# Nanobody variants against a putative glutathione-dependent formaldehyde-activating enzyme

A tryptophan, set between an arginine and a proline in a loop, was the most distinctive residue of the site examined on the putative glutathione-dependent formaldehyde-activating enzyme of Halomonas elongata. All structures and effects on binding described here came from calculation, not experiment.

The target sequence was: MLLEGSCHCGAVRFRVVSPHPYPFNRCYCSICRKTAGGGGYAINLSGDADTLVVHGAEHTSIYQAEIDGLTSPGERHFCSRCASALWVFDPRWPELVHPFASAIDSDLPRPPERVHLMLENKPDWVEIESREQDRCFAGYPDESIAEWHARLGLEEG

The starting binder, a nanobody (VHH), was: QLQLVETGGGLVKPGGSLRLSCVVSGFTFKSYAMAWVRQAPGKELEWVSSFRLSGSNTYYEDSVRGRFTISTDNAKNTLYLQMSSLKPEDTAVYYCARVARDWAPFDYWGQGTQVTVSS

Folding the sequences together gives this model.
């Protein structure tokens, strides 16, 4: 599926092909919560890094989190003009890019189930709006993004 | 079966060089990103370098950039790490790994090869 995204001010626009377009995962880790600025979580998609096309790349900035005194190699790309969170590129997974679902302008499919992860980092005021079929994890889940799509037969070419 | 076999470790003086090799079997080498990781005594596993086969892109952890070079020989299904200007802090067991597709970083790695940098 072709994904099309942008920042709020329009200075940055991008497109990427994803075989895994379902916005099913809600990450409550402190980095996602603080850098996304939303309701306590972020939704990361997965895309083919080789297909990423960016317009207005001069208006992007990169943040690398510090974890236990060490700088993470994960690159959180955001608009330098409006601060919109756009995508993560982590060179430890160089074949992948992870756009934030919040930056996608094209239609995203509705996931039949969701995964809530990193709940050990969730503040008390954030409510989990879980459904009966949803799965919850204190840390990382037991499936990758690709495995979740494969198990449900939702992979797209 | 899937196998990753690292060789080329050893004892070297500071400022020296080594080339590590990782022979890969049991999967299509062109289809996966590959990495070098290391573990110093008493420390956690540290990512060193990754190679993206699509587009032949290379990536390095900051402390090794400019000193280490990752490369491949696709005809031999072999991944290399050329290490130069070695420092005592580079002392570790070095592992070749296949990059995982999720938030767990690696799904397969070898038994490792010891690199010791000391005067």
């Amino acid at each position: 599926m072709l994904l099309e995204g942008s920042c709020h001010c329009g200075a940055v626009r991008f497109r990427v092909v994803s075989p895994h377009p379902y916005p099913f995962n809600r990450c409550y880790c402190s980095i996602c919560r603080k850098t996304a600025g939303g309701g306590g979580y972020a939704i990361n998609l997965s895309g083919d890094a080789d297909t990423l096309v960016v317009h207005g790349a001069e208006h992007t900035s990169i943040y690398q989190a510090e974890i236990d005194g060490l700088t993470s190699p994960g690159e959180r790309h955001f608009c330098s003009r409006c601060a919109s969170a756009l995508w993560v590129f982590d060179p430890r997974w160089p074949e992948l890019v992870h756009p934030f679902a919040s930056a996608i302008d094209s239609d995203l499919p509705r996931p039949p189930e969701r995964v809530h992860l990193m709940l050990e980092n969730k503040p008390d005021w954030v409510e989990i709006e879980s459904r009966e079929q949803d799965r919850c994890f204190a840390g990382y889940p037991d499936e990758s993004i690709a495995e979740w799509h494969a198990r449900l037969g939702l992979e797209e070419g | 079966q899937l196998q990753l076999v690292e060789t080329g470790g050893g004892l070297v003086k500071p400022g020296g060089s080594l080339r590590l090799s990782c022979v890969v079997s049991g999967f299509t080498f062109k289809s996966y990103a590959m990495a070098w990781v290391r573990q110093a005594p008493g420390k956690e596993l540290e990512w060193v370098s990754s190679f993206r086969l699509s587009g032949s892109n290379t990536y390095y952890e900051d402390s090794v950039r400019g000193r280490f070079t990752i490369s491949t020989d696709n005809a031999k299904n072999t991944l290399y790490l050329q290490m130069s200007s070695l420092k005592p802090e580079d002392t570790a067991v070095y592992y070749c790994a296949r990059v995982a597709r999720d938030w767990a970083p690696f799904d397969y790695w070898g038994q490792g090869t010891q690199v010791t940098v000391s005067s």

Residues were numbered sequentially along each chain, not by an antibody scheme. Each candidate was made from, and compared with, the best design so far, termed the template.

(1) The CDR3 mutation p.Arg101Lys was predicted to improve binding. The starting design could not be placed reliably on the target, whereas this candidate could, with the backbone of its Lys101 hydrogen-bonded to target Ser144. Since arginine offers the same backbone and charge, that bond did not by itself explain the advantage. The candidate became the template.

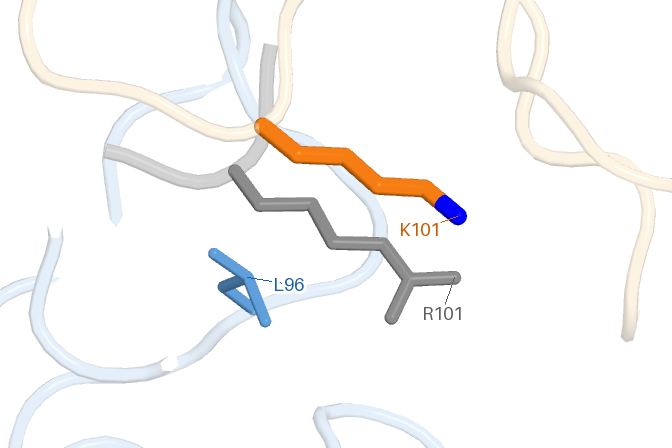
The mutation p.Arg101Lys is shown near target Leu96, with the old side chain in gray, the new one in orange and the target in blue. In every panel, a dashed line is a polar contact in that particular model; the text counts only contacts that most of the models share.

(2) With p.Tyr59His in CDR2, the modelled interface deteriorated. Binder Tyr59 had rested against target Phe89, Pro91 and Pro94, but the histidine variant had no dependable placement. A smaller, more polar ring probably covered this nonpolar patch less well, and Tyr59 was retained.

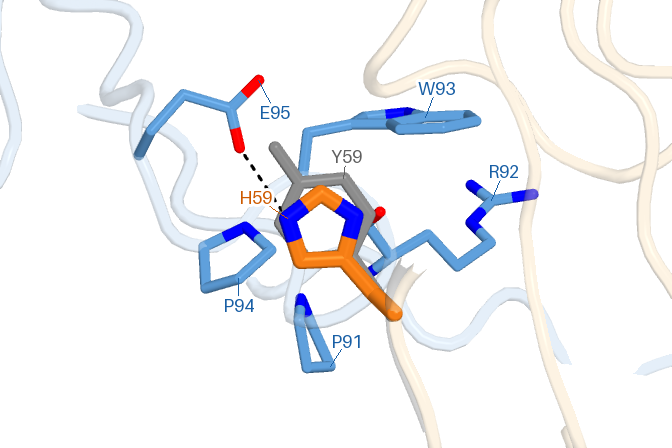
The mutation p.Tyr59His is shown with target Pro91 to Glu95, the old binder overlaid on the new pose.

(3) The candidate carrying p.Lys101Met was about level with the template by the score. The nanobody sat differently, and in place of the backbone hydrogen bond to target Ser144, Met101 lay along target Pro141, Asp142, Glu143 and Ser144. One arrangement seemed to have been traded for another of similar merit, and Lys101 stayed.

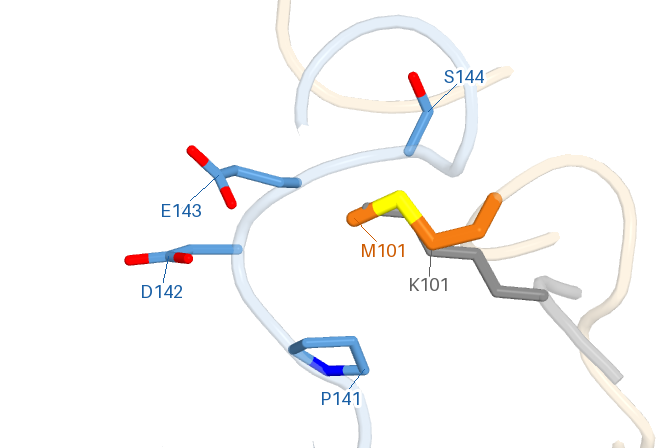
The mutation p.Lys101Met is shown with target Pro141 to Ser144, the old binder overlaid on the new pose.

(4) In CDR3, p.Phe106Glu was predicted to impair binding. Binder Phe106 had only grazed target Arg92, yet with glutamate no convincing complex emerged, despite its charge being opposite to arginine's. So light a contact hardly explained the loss, although the ring may also have supported the shape of CDR3. The template was unchanged.

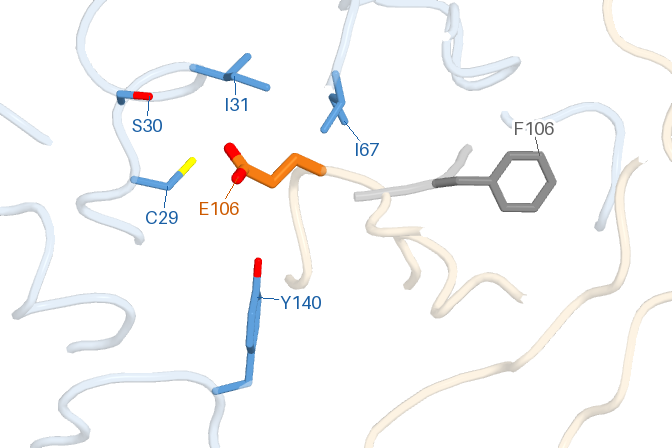
The mutation p.Phe106Glu is shown with target Cys29, Ser30, Ile31, Ile67 and Tyr140, the old binder overlaid on the new pose.

(5) The CDR2 mutation p.Phe51Trp left predicted binding essentially unchanged. Both residues merely brushed target Pro94, so the larger ring apparently found nothing more to cover. Elsewhere, binder Glu44 came close to the like-charged target Asp68. The mutation was not carried forward.

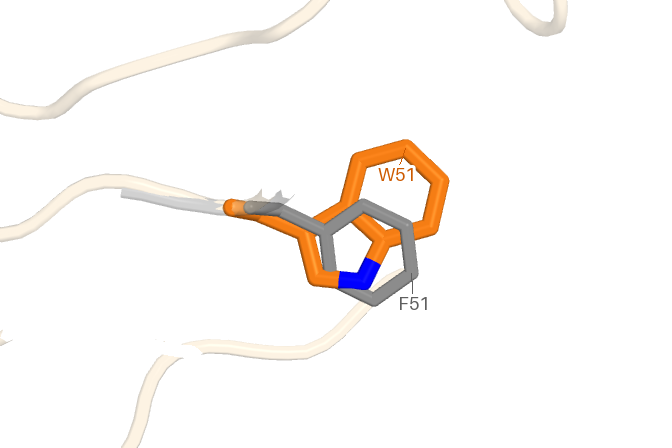
The mutation p.Phe51Trp is shown, with no target residue near enough to be drawn.

(6) With p.Ala100Pro in CDR3, the modelled interface improved greatly. Alanine had scarcely reached target Trp93, whereas proline packed against it. Binder Trp103 also gained contact with target Asn44 and Val88, and binder Asp102 formed a hydrogen bond to target Ser144. In exchange, binder Val99 lost its packing against target Pro94, and the backbone hydrogen bonds from binder Lys101 to target Ser144 and from binder Asp102 to target Trp93 disappeared. Proline sits well against aromatic rings and restricts the backbone, so it may have both added contact and held CDR3 in a better-fitting shape. This candidate became the template.

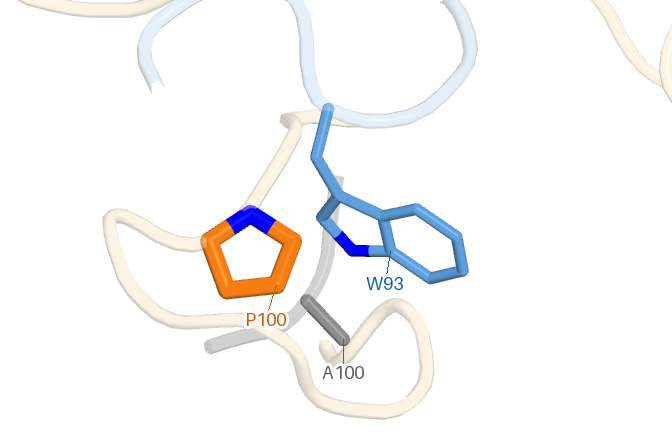
The mutation p.Ala100Pro is shown beside target Trp93.

(7) The candidate combining p.Arg52His and p.Leu53Gly in CDR2 was far inferior by the score. Binder Arg52 had formed a salt bridge with target Asp50, hydrogen-bonded to the backbone of target Pro94, and leaned on that proline and the adjacent Glu95. In an altered pose, His52 only skimmed target Tyr140, Pro141 and Ser144. Neither leucine nor glycine at position 53 made persistent contact. Losing the long, charged arginine was the likelier cause, but glycine could also have loosened the loop, and the effects were not separated. Neither mutation was kept.

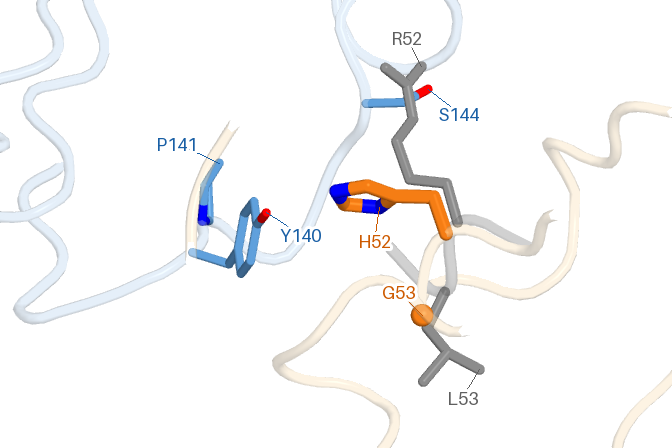
The mutations p.Arg52His and p.Leu53Gly are shown with target Tyr140, Pro141 and Ser144, the old binder overlaid on the new pose.

(8) Together, p.Leu53Trp in CDR2 and p.Ala104Val in CDR3 were predicted to impair binding severely. Binder Leu53 had made no lasting contact, while the backbone of Ala104 had hydrogen-bonded to target Trp93; the double mutant could not be positioned with confidence. Branched valine may have disturbed that backbone geometry, or tryptophan may have crowded CDR2. Both were set aside.

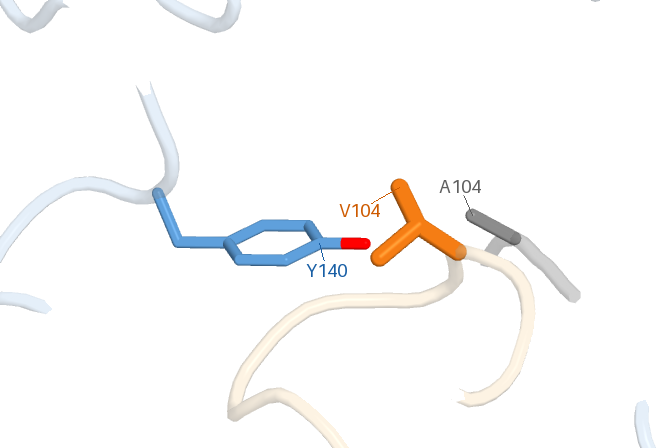
The mutation p.Ala104Val is shown with target Tyr140, the old binder overlaid on the new pose.

(9) After p.Val99Thr in CDR3, the modelled interface deteriorated sharply. Binder Val99 had nestled against target Trp93, and the threonine variant lacked a reliable binding mode. Threonine nearly matches valine in shape but exchanges a methyl group for a hydroxyl, which suggested that polarity was poorly tolerated here. Val99 remained.

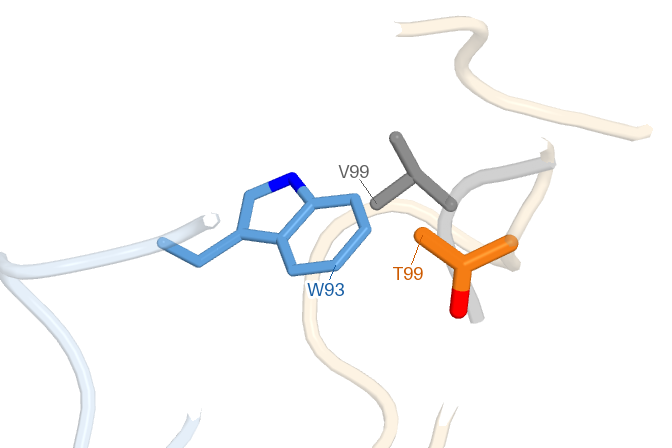
The mutation p.Val99Thr is shown with target Trp93, the old binder overlaid on the new pose.

(10) Pairing p.Val99Asp with p.Asp102Thr in CDR3 gave a candidate far inferior by the score. In the template, Val99 had contacted target Trp93, while Asp102 had hydrogen-bonded to target Ser144 and lain against target Ala146. No trustworthy complex was obtained for the mutant. Burying a charge beside the tryptophan was plausibly costly, although the change at position 102 may have contributed. The template stood.

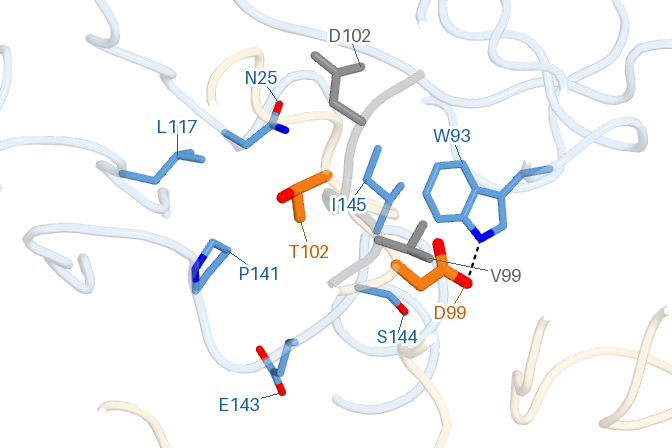
The mutations p.Val99Asp and p.Asp102Thr are shown with target residues including Trp93, Glu143 and Ser144, the old binder overlaid on the new pose.

(11) On its own, p.Val99Ala was predicted to impair binding greatly. Without the valine that had met target Trp93, the nanobody's placement became uncertain. Alanine is nonpolar but small, so this result and the threonine result implied that the position needed both bulk and hydrophobicity. Valine was again retained.

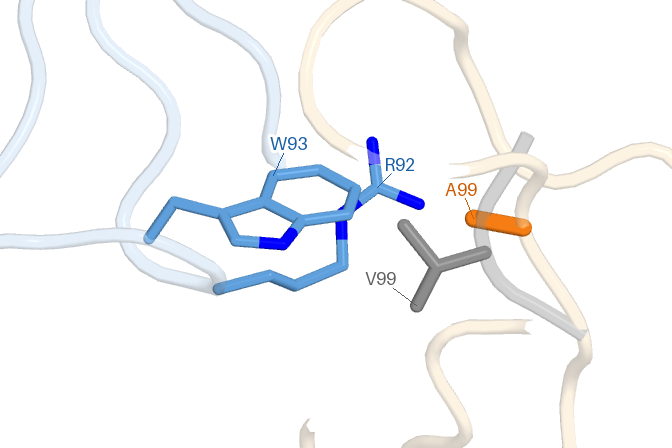
The mutation p.Val99Ala is shown with target Arg92 and Trp93, the old binder overlaid on the new pose.

(12) The candidate bearing p.Phe51Ile and p.Leu53Ser in CDR2 was superior by the score. Neither original residue had held a consistent target contact in this template. Ile51 now lightly touched target Pro94, and Ser53 hydrogen-bonded to target Glu95 through both backbone and side chain, although binder Ser54 lost its hydrogen bond to target Asp50. A small hydroxyl donor suits a carboxylate, offering a plausible explanation, but neither mutation was tested alone. Both entered the template.

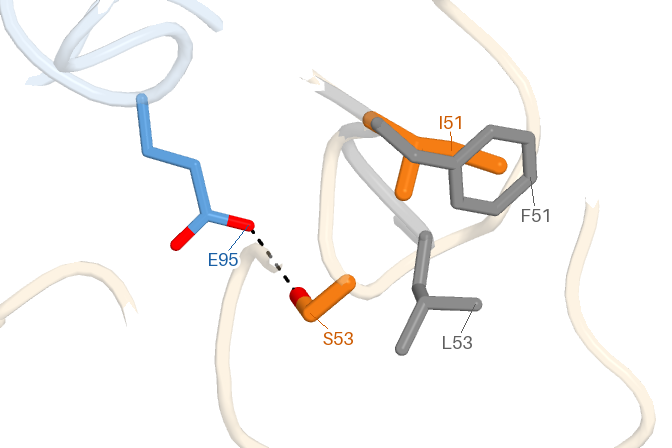
The mutations p.Phe51Ile and p.Leu53Ser are shown with target Glu95.

(13) With p.Phe106Val, the modelled interface deteriorated severely. In this template, binder Phe106 had pressed against target Arg92 and Trp93, whereas the valine variant found no well-defined position. Since neither glutamate earlier nor nonpolar valine here could replace it, the breadth of the aromatic ring probably mattered. Phe106 was kept.

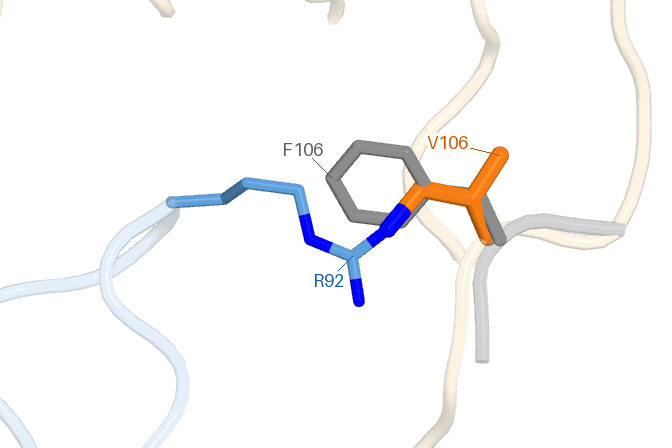
The mutation p.Phe106Val is shown with target Arg92, the old binder overlaid on the new pose.

(14) The reversion p.Ile51Phe, combined with p.Tyr59His, was predicted to impair binding greatly. Binder Ile51 had made glancing contact with target Pro94, and Tyr59 had covered target Phe89, Pro91 and Pro94; the mutant could not be placed dependably. Histidine was the stronger suspect, having been unfavorable alone, while Phe51 had been tolerated in earlier templates. A contribution from the reversion could not be excluded, and neither mutation was adopted.

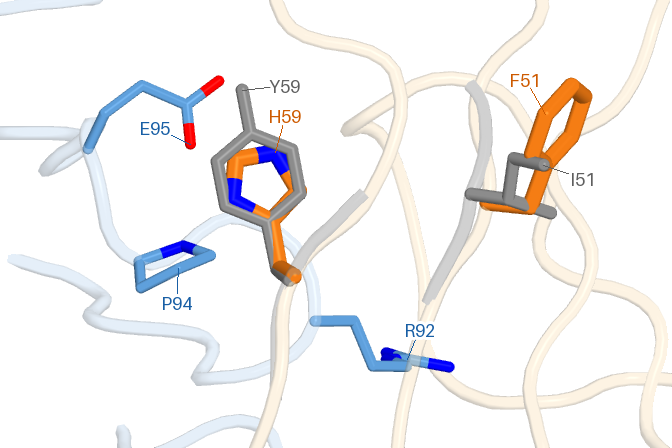
The mutations p.Ile51Phe and p.Tyr59His are shown with target Arg92, Pro94 and Glu95, the old binder overlaid on the new pose.

The best design overall was candidate 12, which carried p.Phe51Ile, p.Leu53Ser, p.Ala100Pro and p.Arg101Lys. It was far superior to the starting design by the score, and its interface was predicted with confidence.

Its sequence was: QLQLVETGGGLVKPGGSLRLSCVVSGFTFKSYAMAWVRQAPGKELEWVSSIRSSGSNTYYEDSVRGRFTISTDNAKNTLYLQMSSLKPEDTAVYYCARVPKDWAPFDYWGQGTQVTVSS

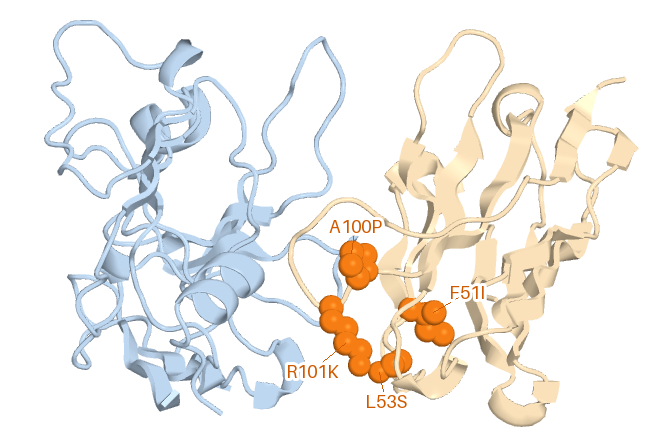
The whole final complex is shown with the target in pale blue, the binder in pale orange and the side chains that differ from the start as orange spheres.

The predictions favored a binder that surrounded the target loop from Pro91 to Glu95. Around target Trp93, they favored a CDR3 with nonpolar Val99, rigid Pro100, aromatic Trp103 and Phe106, and a backbone hydrogen bond from Ala104. Binder Tyr59 supplied a broad ring for target Phe89, Pro91 and Pro94, while binder Ala33, Trp47 and Ser50 also contacted the loop but, like Trp103, were never varied. The favored polar pairings were binder Arg52 with target Asp50, binder Ser53 with target Glu95, and binder Asp102 with target Ser144, although none of these positions was mutated alone. Lysine was preferred to arginine at binder position 101, with methionine about equal to lysine, and extra bulk at 51 brought no benefit. The predictions argued against polar or smaller residues at binder position 99, histidine at 59 and loss of the ring at 106, and, less conclusively, against replacing Arg52 or enlarging Ala104.